# Redesigning a nanobody against adenosylmethionine decarboxylase

A lone arginine stands out among the acidic, polar and hydrophobic residues of this site on a gammaproteobacterial adenosylmethionine decarboxylase, an enzyme of polyamine synthesis. The binder was a nanobody. Every structure and every effect on binding below came from computation, with no experiment behind it.

Target: MSTRSSNRRHAALAGRHLLIECFGGHADLDAETLESLLRASAAAGGATVLSCHLHGFGAGRGVTGVALLAESHITVHTWPERGYAAFDVFMCGNCEARQAATIIEQAVPGATVDIHAVDRPRSGDRP

Starting nanobody: QVQLVESGGGLVQPGRSLRLSCAASGYNLQYLLVAWYRQAPGKQRELVASIDYEGSTKYADSVKGRFTISRDNGKNTVYLQMNSLKPEDTAVYYCNVAGNQYWGQGTQVTVSS

The two are predicted to dock like this:
């Protein structure tokens, strides 16, 4: 009884973490354009951007970056040589993480996008 | 399959205006940093104007006050309104999402009397 009640309370407080795999045009975006996308995604999720930090590795070498949010973060890393970009959206329960992911998906309609969602903390399963 | 197509160029006299259009497929321009560039013969391609997801704009010093970038999200189209054209504005104009390495044919703007 008590263990299951505790798990429900943890799930109600859980943040949502979306791991977003993009195959296509996201991988070719530069740091300045990815900053625009991260900020648009944060706004759609109802999050407040504190700062963004992105680093381009040079022409054709990709970008890594983060939007720091009052509600957690959104990150990106791109591999243009593989046509692949990895985003993650981590937001607290007051935000709409799925809406942020929708903006990322919609930005490049022809891309193949796969999303895996994890609640954090995860209930009942500790390594 | 990203495609950005420029149109609206032409031959005009100094002091006249042109409006360039950039239509896109494969990118949703409302969320991205979109820019107009130009390349005159024998010169490097240079940034002319940009617009971000909030509609914030930047301009090269040589065009400030004469050129205006804008976006119509419903048409997924970005425009460059070019007023008070000068012979120095003669170039092929390109639009792109910043960082994208695939350039279209561009649209020629020639300002000559």
């Amino acid at each position: 009884m008590s263990t299951r009640s505790s798990n429900r309370r943890h799930a109600a407080l859980a943040g949502r973490h979306l791991l977003i795999e993009c195959f296509g045009g996201h991988a070719d975006l530069d740091a300045e354009t990815l900053e625009s996308l991260l900020r648009a995604s944060a706004a759609a999720g109802g999050a407040t951007v504190l700062s963004c930090h992105l680093h381009g590795f040079g022409a054709g070498r990709g970008v890594t970056g983060v939007a720091l949010l009052a509600e957690s973060h959104i990150t990106v890393h791109t591999w243009p040589e593989r046509g692949y970009a990895a985003f993650d959206v981590f937001m607290c329960g007051n935000c709409e993480a799925r809406q942020a992911a929708t903006i990322i998906e919609q930005a490049v309609p022809g891309a193949t996008v796969d999303i895996h969602a994890v609640d954090r903390p995860r209930s009942g399963d500790r390594p | 399959q990203v495609q950005l197509v420029e149109s609206g160029g032409g031959l005009v006299q100094p002091g006249r205006s042109l409006r360039l259009s950039c239509a896109a497929s494969g990118y949703n321009l409302q969320y991205l940093l979109v820019a107009w560039y130009r390349q005159a013969p024998g010169k490097q391609r240079e940034l002319v104007a940009s617009i971000d997801y909030e509609g914030s704009t930047k301009y090269a010093d040589s065009v400030k006050g004469r050129f205006t970038i804008s976006r119509d999200n419903g048409k997924n189209t970005v425009y460059l309104q070019m007023n008070s054209l000068k012979p120095e504005d003669t170039a092929v104009y390109y639009c792109n999402v910043a960082g994208n390495q695939y350039w279209g044919q561009g649209t020629q703007v020639t300002v000559s009397s």

Numbering runs sequentially along each chain, without an antibody scheme. The arginine, R39, lies on the target's E32–A40 helical stretch, and the site also takes in the L29–D30 loop and a second helical stretch, I103–A107. All changes were in the nanobody, each made on the best design so far, called the parent.

## 1. Y53V

Y53 in CDR2 lay against target S36, R39 and A40, with a backbone hydrogen bond to S36. With valine tried there, predicted binding dropped.

V53 kept the S36 and A40 contacts but no longer reached R39, and binder Y31 lost its contacts with S36 and A40. A branched, purely nonpolar side chain may suit this partly polar spot poorly. The starting design remained the parent.

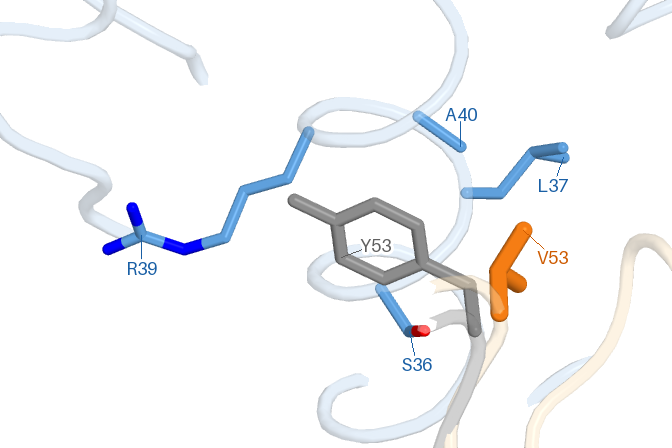
Y53V beside target S36, R39 and A40, with the old side chain gray, the new one orange and target residues blue. Each close-up shows one of several predicted models, with close polar atoms joined by dashes; the text goes by what most predictions agree on, which may be fewer bonds.

## 2. Y31R

Y31 in CDR1 rested on target A40, I103, Q106 and A107, hydrogen bonding to Q106 and, through backbone, to S36. As a result of Y31R, predicted affinity decreased sharply.

The model could not place this variant reliably. Arginine probably put a charge where a mostly hydrophobic surface favored a ring, and the change was dropped.

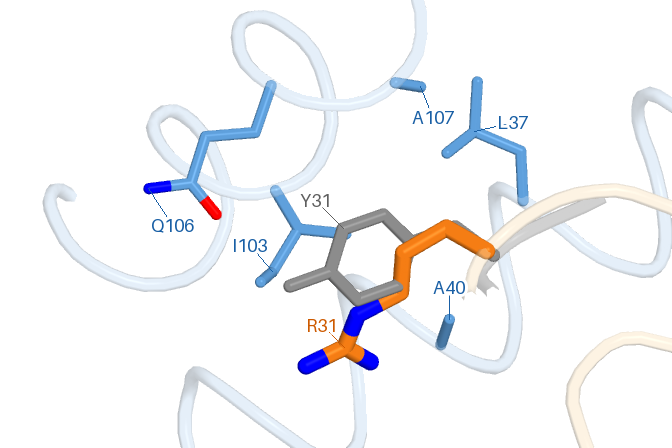
Y31R overlaid on the parent's pose, with target A40, I103, Q106 and A107.

## 3. A98G

A98 in CDR3 made a backbone hydrogen bond to target T33. Where glycine replaced it, the modelled affinity climbed.

G98 formed a backbone-to-backbone hydrogen bond with target D30. Binder Y27 also reached G25 and binder N28 met P109, although Y31 lost S36 and A40. Removing the methyl group plausibly let CDR3 settle against the target loop. This became the parent.

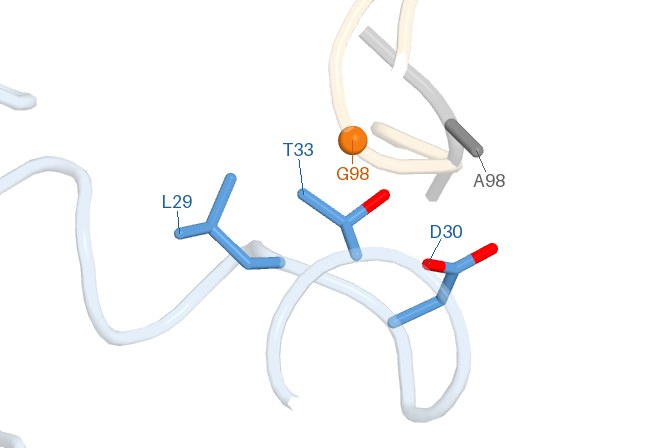
A98G with target L29, D30 and T33.

## 4. G98S

G98 was paired with the backbone of target D30. With G98S, computed binding held about steady.

Serine hydrogen bonded to D30 and, through backbone, to T33, while binder G99 also bonded to D30. Binder Y27, however, stopped resting on G25. The new bonds may have just paid for the added bulk, and glycine stayed.

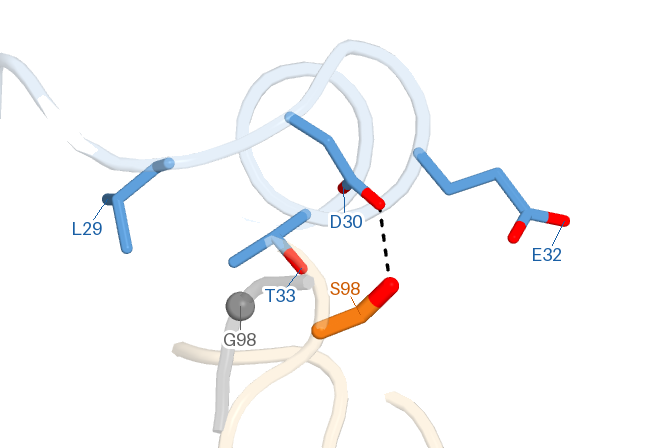
G98S with target D30, E32 and T33.

## 5. Y31K

In this parent, Y31 touched target I103, Q106 and A107 and hydrogen bonded to Q106. Y31K greatly weakened predicted binding.

As with arginine, no trustworthy arrangement of the complex emerged. Lysine has a hydrocarbon stem, but its charged tip would probably find no acidic partner in this patch. Tyrosine was kept.

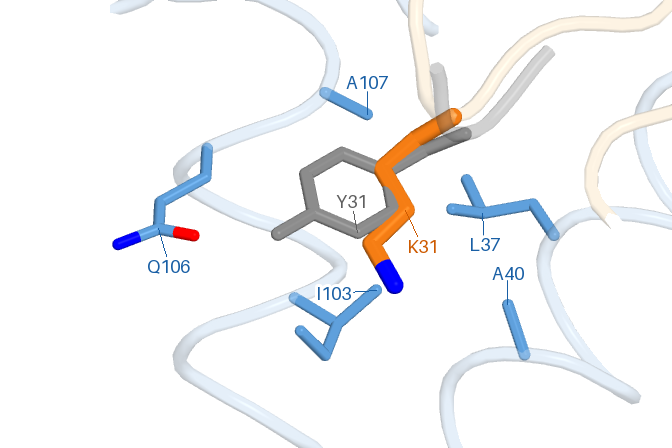
Y31K superimposed on the parent's pose, near target I103, Q106 and A107.

## 6. L32A

L32 in CDR1 leaned on target T33. Under L32A, the expected affinity moved downward.

Alanine only grazed target S36, and the nanobody shifted. Binder Y27 left G25 while picking up T33 and A107, and binder L33 lost E32. Leucine seems to act as a spacer that positions its neighbors, so it stayed.

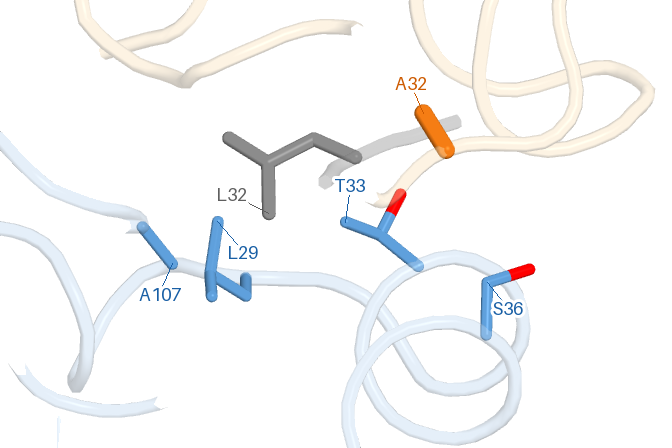
L32A with target L29, T33 and S36.

## 7. Y27R

Y27 in CDR1 covered target G25, L29 and V108 and hydrogen bonded to the G25 backbone. When arginine was tried, binding fell steeply in the model.

The bound position was too uncertain to read contacts from. Burying a charge against leucine and valine would be costly, which likely explains the result. The parent stood.

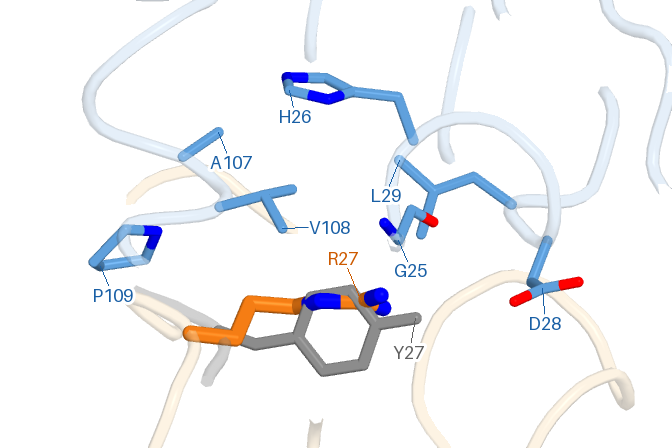
Y27R laid onto the parent's pose, with target G25, L29 and V108.

## 8. Y27M

The same tyrosine, with its ring on target L29 and V108 and its bond to G25, was next changed to methionine. As a result, predicted affinity increased.

M27 gave up the hydrogen bond but still touched all of those residues. Binder Y31 regained S36 and A40, and binder Q101 reached D28. A flexible hydrophobic chain may fit here more comfortably than a rigid ring. The new parent carried Y27M+A98G.

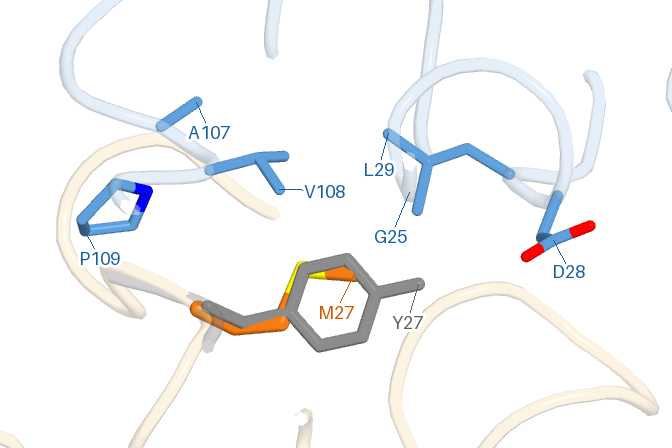
Y27M with target G25, L29 and V108.

## 9. G98N

G98 now made backbone hydrogen bonds to target D30 and T33. Where asparagine took its place, modelled affinity slipped a long way.

N98 bonded to the backbone of target D28 and D30 and pressed on L29, but binder M27 lost G25 and V108, and binder L33 lost T33. The larger side chain apparently made its own contacts at CDR1's expense. Glycine remained.

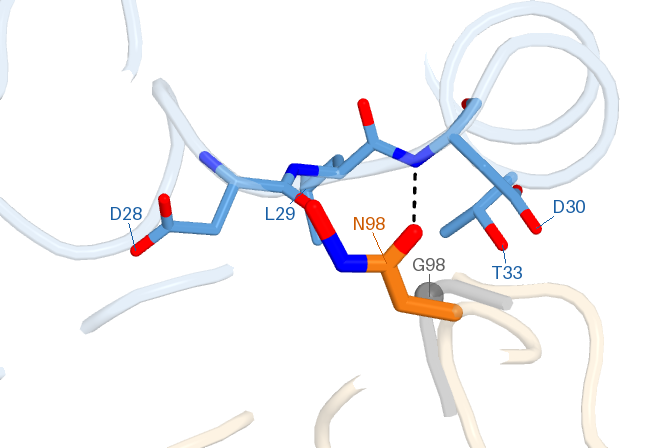
G98N with target D28, L29, D30 and T33.

## 10. Y53H

Y53 still lay along target S36, R39 and A40. With histidine there, predicted binding was essentially level.

H53 touched the same residues and hydrogen bonded to S36, while binder Y31 lost its backbone bond to that serine. A smaller polar ring seemed an adequate substitute, but it was not adopted.

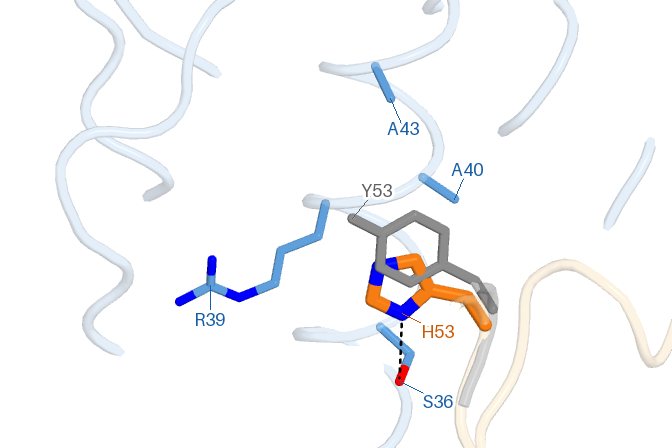
Y53H with target S36, R39 and A40.

## 11. M27E

M27 sat against target G25, L29 and V108. M27E severely weakened computed binding.

The prediction offered no dependable binding mode. Since arginine had fared similarly, the likely problem was charge of either sign on a hydrophobic patch. Methionine was retained.

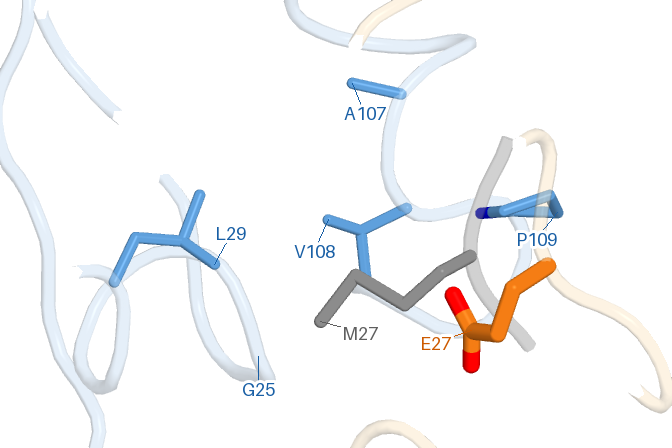
M27E placed on the parent's pose, with target G25, L29 and V108.

## 12. Y31M

Y31 spanned target A40, I103, Q106 and A107, with hydrogen bonds to Q106 and S36. Under Y31M, predicted affinity moved downward.

Methionine kept I103, A107 and the backbone bond to S36, but lost A40 and Q106. It cost less than the charged replacements, suggesting that hydrophobicity does part of the job, while tyrosine's breadth and hydroxyl do the rest. Y31 stayed.

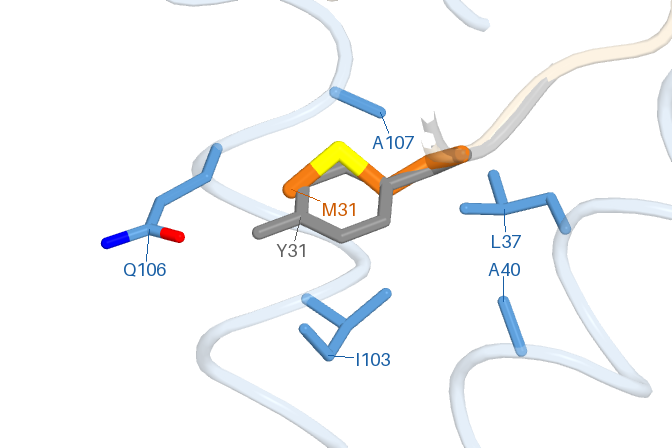
Y31M with target A40, I103, Q106 and A107.

## 13. N28E

N28 in CDR1 touched target A107, and their backbones were hydrogen bonded. With glutamate tried, binding stayed about the same in the model.

E28 preserved both interactions and also brushed target Q106. A backbone bond needs no particular side chain, which may be why a charge was tolerated right beside position 27. The parent kept asparagine.

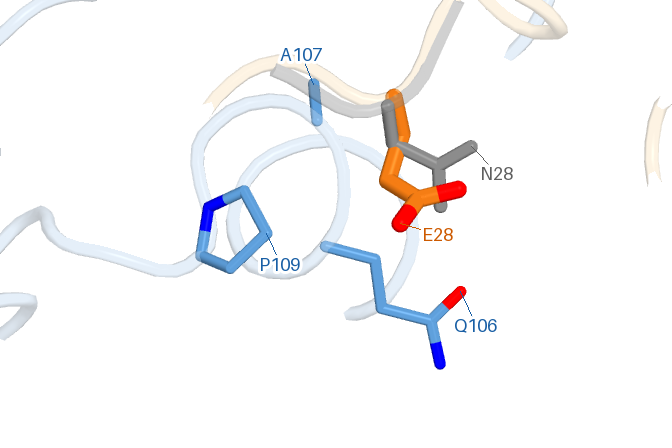
N28E with target Q106, A107 and P109.

## 14. Y102S

Y102 in CDR3 rested on target D28 and hydrogen bonded to it. As a result of Y102S, expected affinity decreased.

Serine made no lasting contact with the target. Binder Q101 also lost D28, and binder M27 lost G25. Serine's hydroxyl presumably lacked the reach that the ring had provided, and the change was set aside.

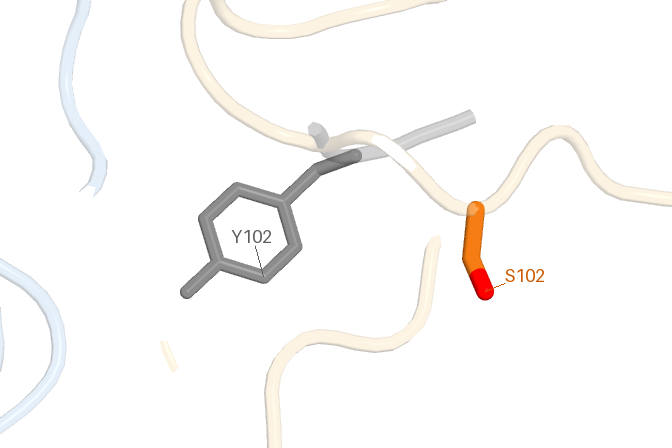
Y102S with the parent laid onto the new pose, and no target residue near enough to draw.

## 15. G98R

G98 held target D30 and T33 through backbone bonds, close to acidic E32. Where arginine was introduced, predicted affinity fell heavily.

R98 formed salt bridges with D30 and E32, yet binder M27 lost G25, L29 and V108. Matching the charges apparently could not make up for displacing that hydrophobic contact. The parent was unchanged.

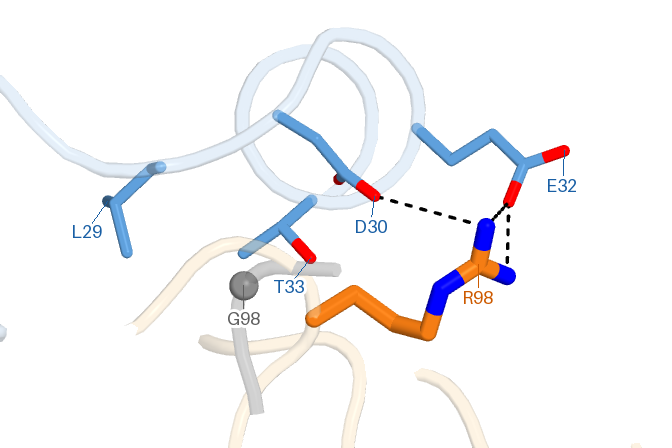
G98R with target D30, E32 and T33.

## 16. Y53N

Y53 contacted target S36, R39 and A40, including its backbone bond to S36. With Y53N, modelled binding improved.

N53 touched only S36 and A40, and binder Y31 lost its bond to S36, so the contacts do not explain the gain. Valine had also lost R39, with the opposite outcome in an earlier parent, so a small polar group may simply suit this spot better. Y53N was carried forward.

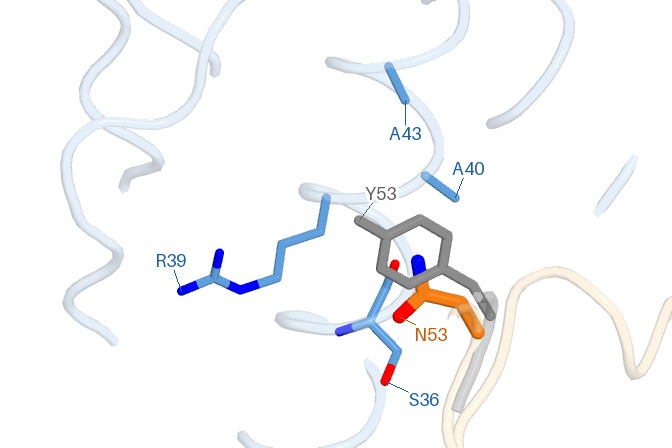
Y53N with target S36, R39 and A40.

## 17. L32F

L32 was still in contact with target T33. L32F weakened predicted binding by a wide margin.

Phenylalanine extended to target L37 and A107, and CDR3 picked up contacts along D28–D30, but binder M27 came off G25, L29 and V108. Taken with the alanine result, this suggests a space sized for leucine, which was kept.

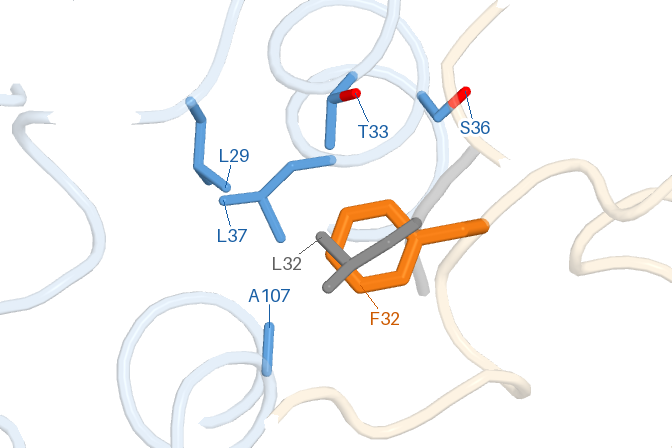
L32F with target T33, L37 and A107.

## 18. G98Q

G98 again started with backbone bonds to target D30 and T33. Under G98Q, computed affinity moved far downward.

Glutamine kept those bonds and added others to D30 and E32. Binder M27 nevertheless lost L29 and V108, and binder Y102 lost its bond to D28. As with asparagine and arginine, bulk probably disturbed the surrounding fit, and glycine stayed.

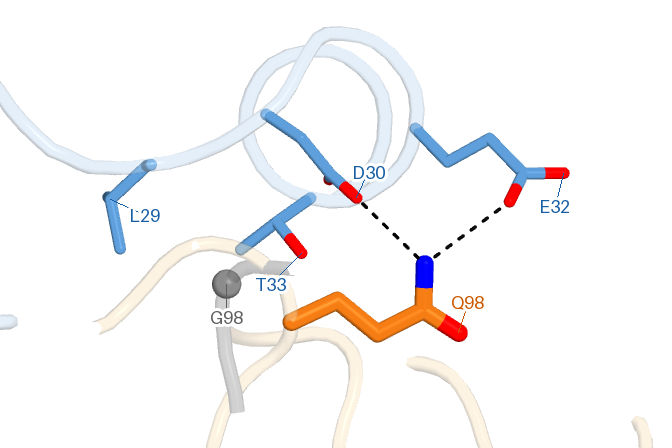
G98Q with target D30, E32 and T33.

## What this target wants

The best design was Y27M+Y53N+A98G, predicted to bind far better than the start, with a confidently modelled interface.

Final nanobody: QVQLVESGGGLVQPGRSLRLSCAASGMNLQYLLVAWYRQAPGKQRELVASIDNEGSTKYADSVKGRFTISRDNGKNTVYLQMNSLKPEDTAVYYCNVGGNQYWGQGTQVTVSS

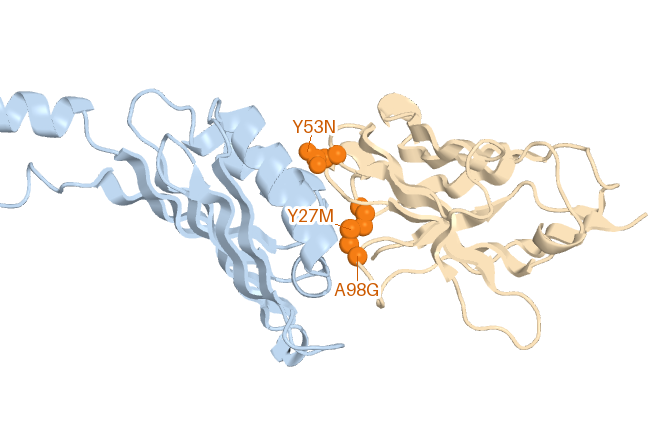
The final complex, with the target pale blue, the nanobody pale orange and the side chains that differ from the start as orange spheres.

The predictions favor an interface carried mainly by CDR1. Binder position 27 wants an uncharged, hydrophobic side chain on target L29 and V108, with methionine the best tried. Position 31 favors tyrosine, covering target A40, I103 and A107 while bonding to Q106. Position 32 favors leucine against target T33 over a smaller or larger residue, whereas position 28 bonds through its backbone and tolerated glutamate.

Around that core, the predictions favor glycine or serine at binder position 98 beside target D30, tyrosine at 102 to reach target D28, and a small polar asparagine at 53, with no need to touch target R39. They argue against charge at 27, positive charge at 31, and bulk at 32 or 98. New hydrogen bonds and salt bridges did not pay in these models when they came with the loss of M27's hydrophobic contacts.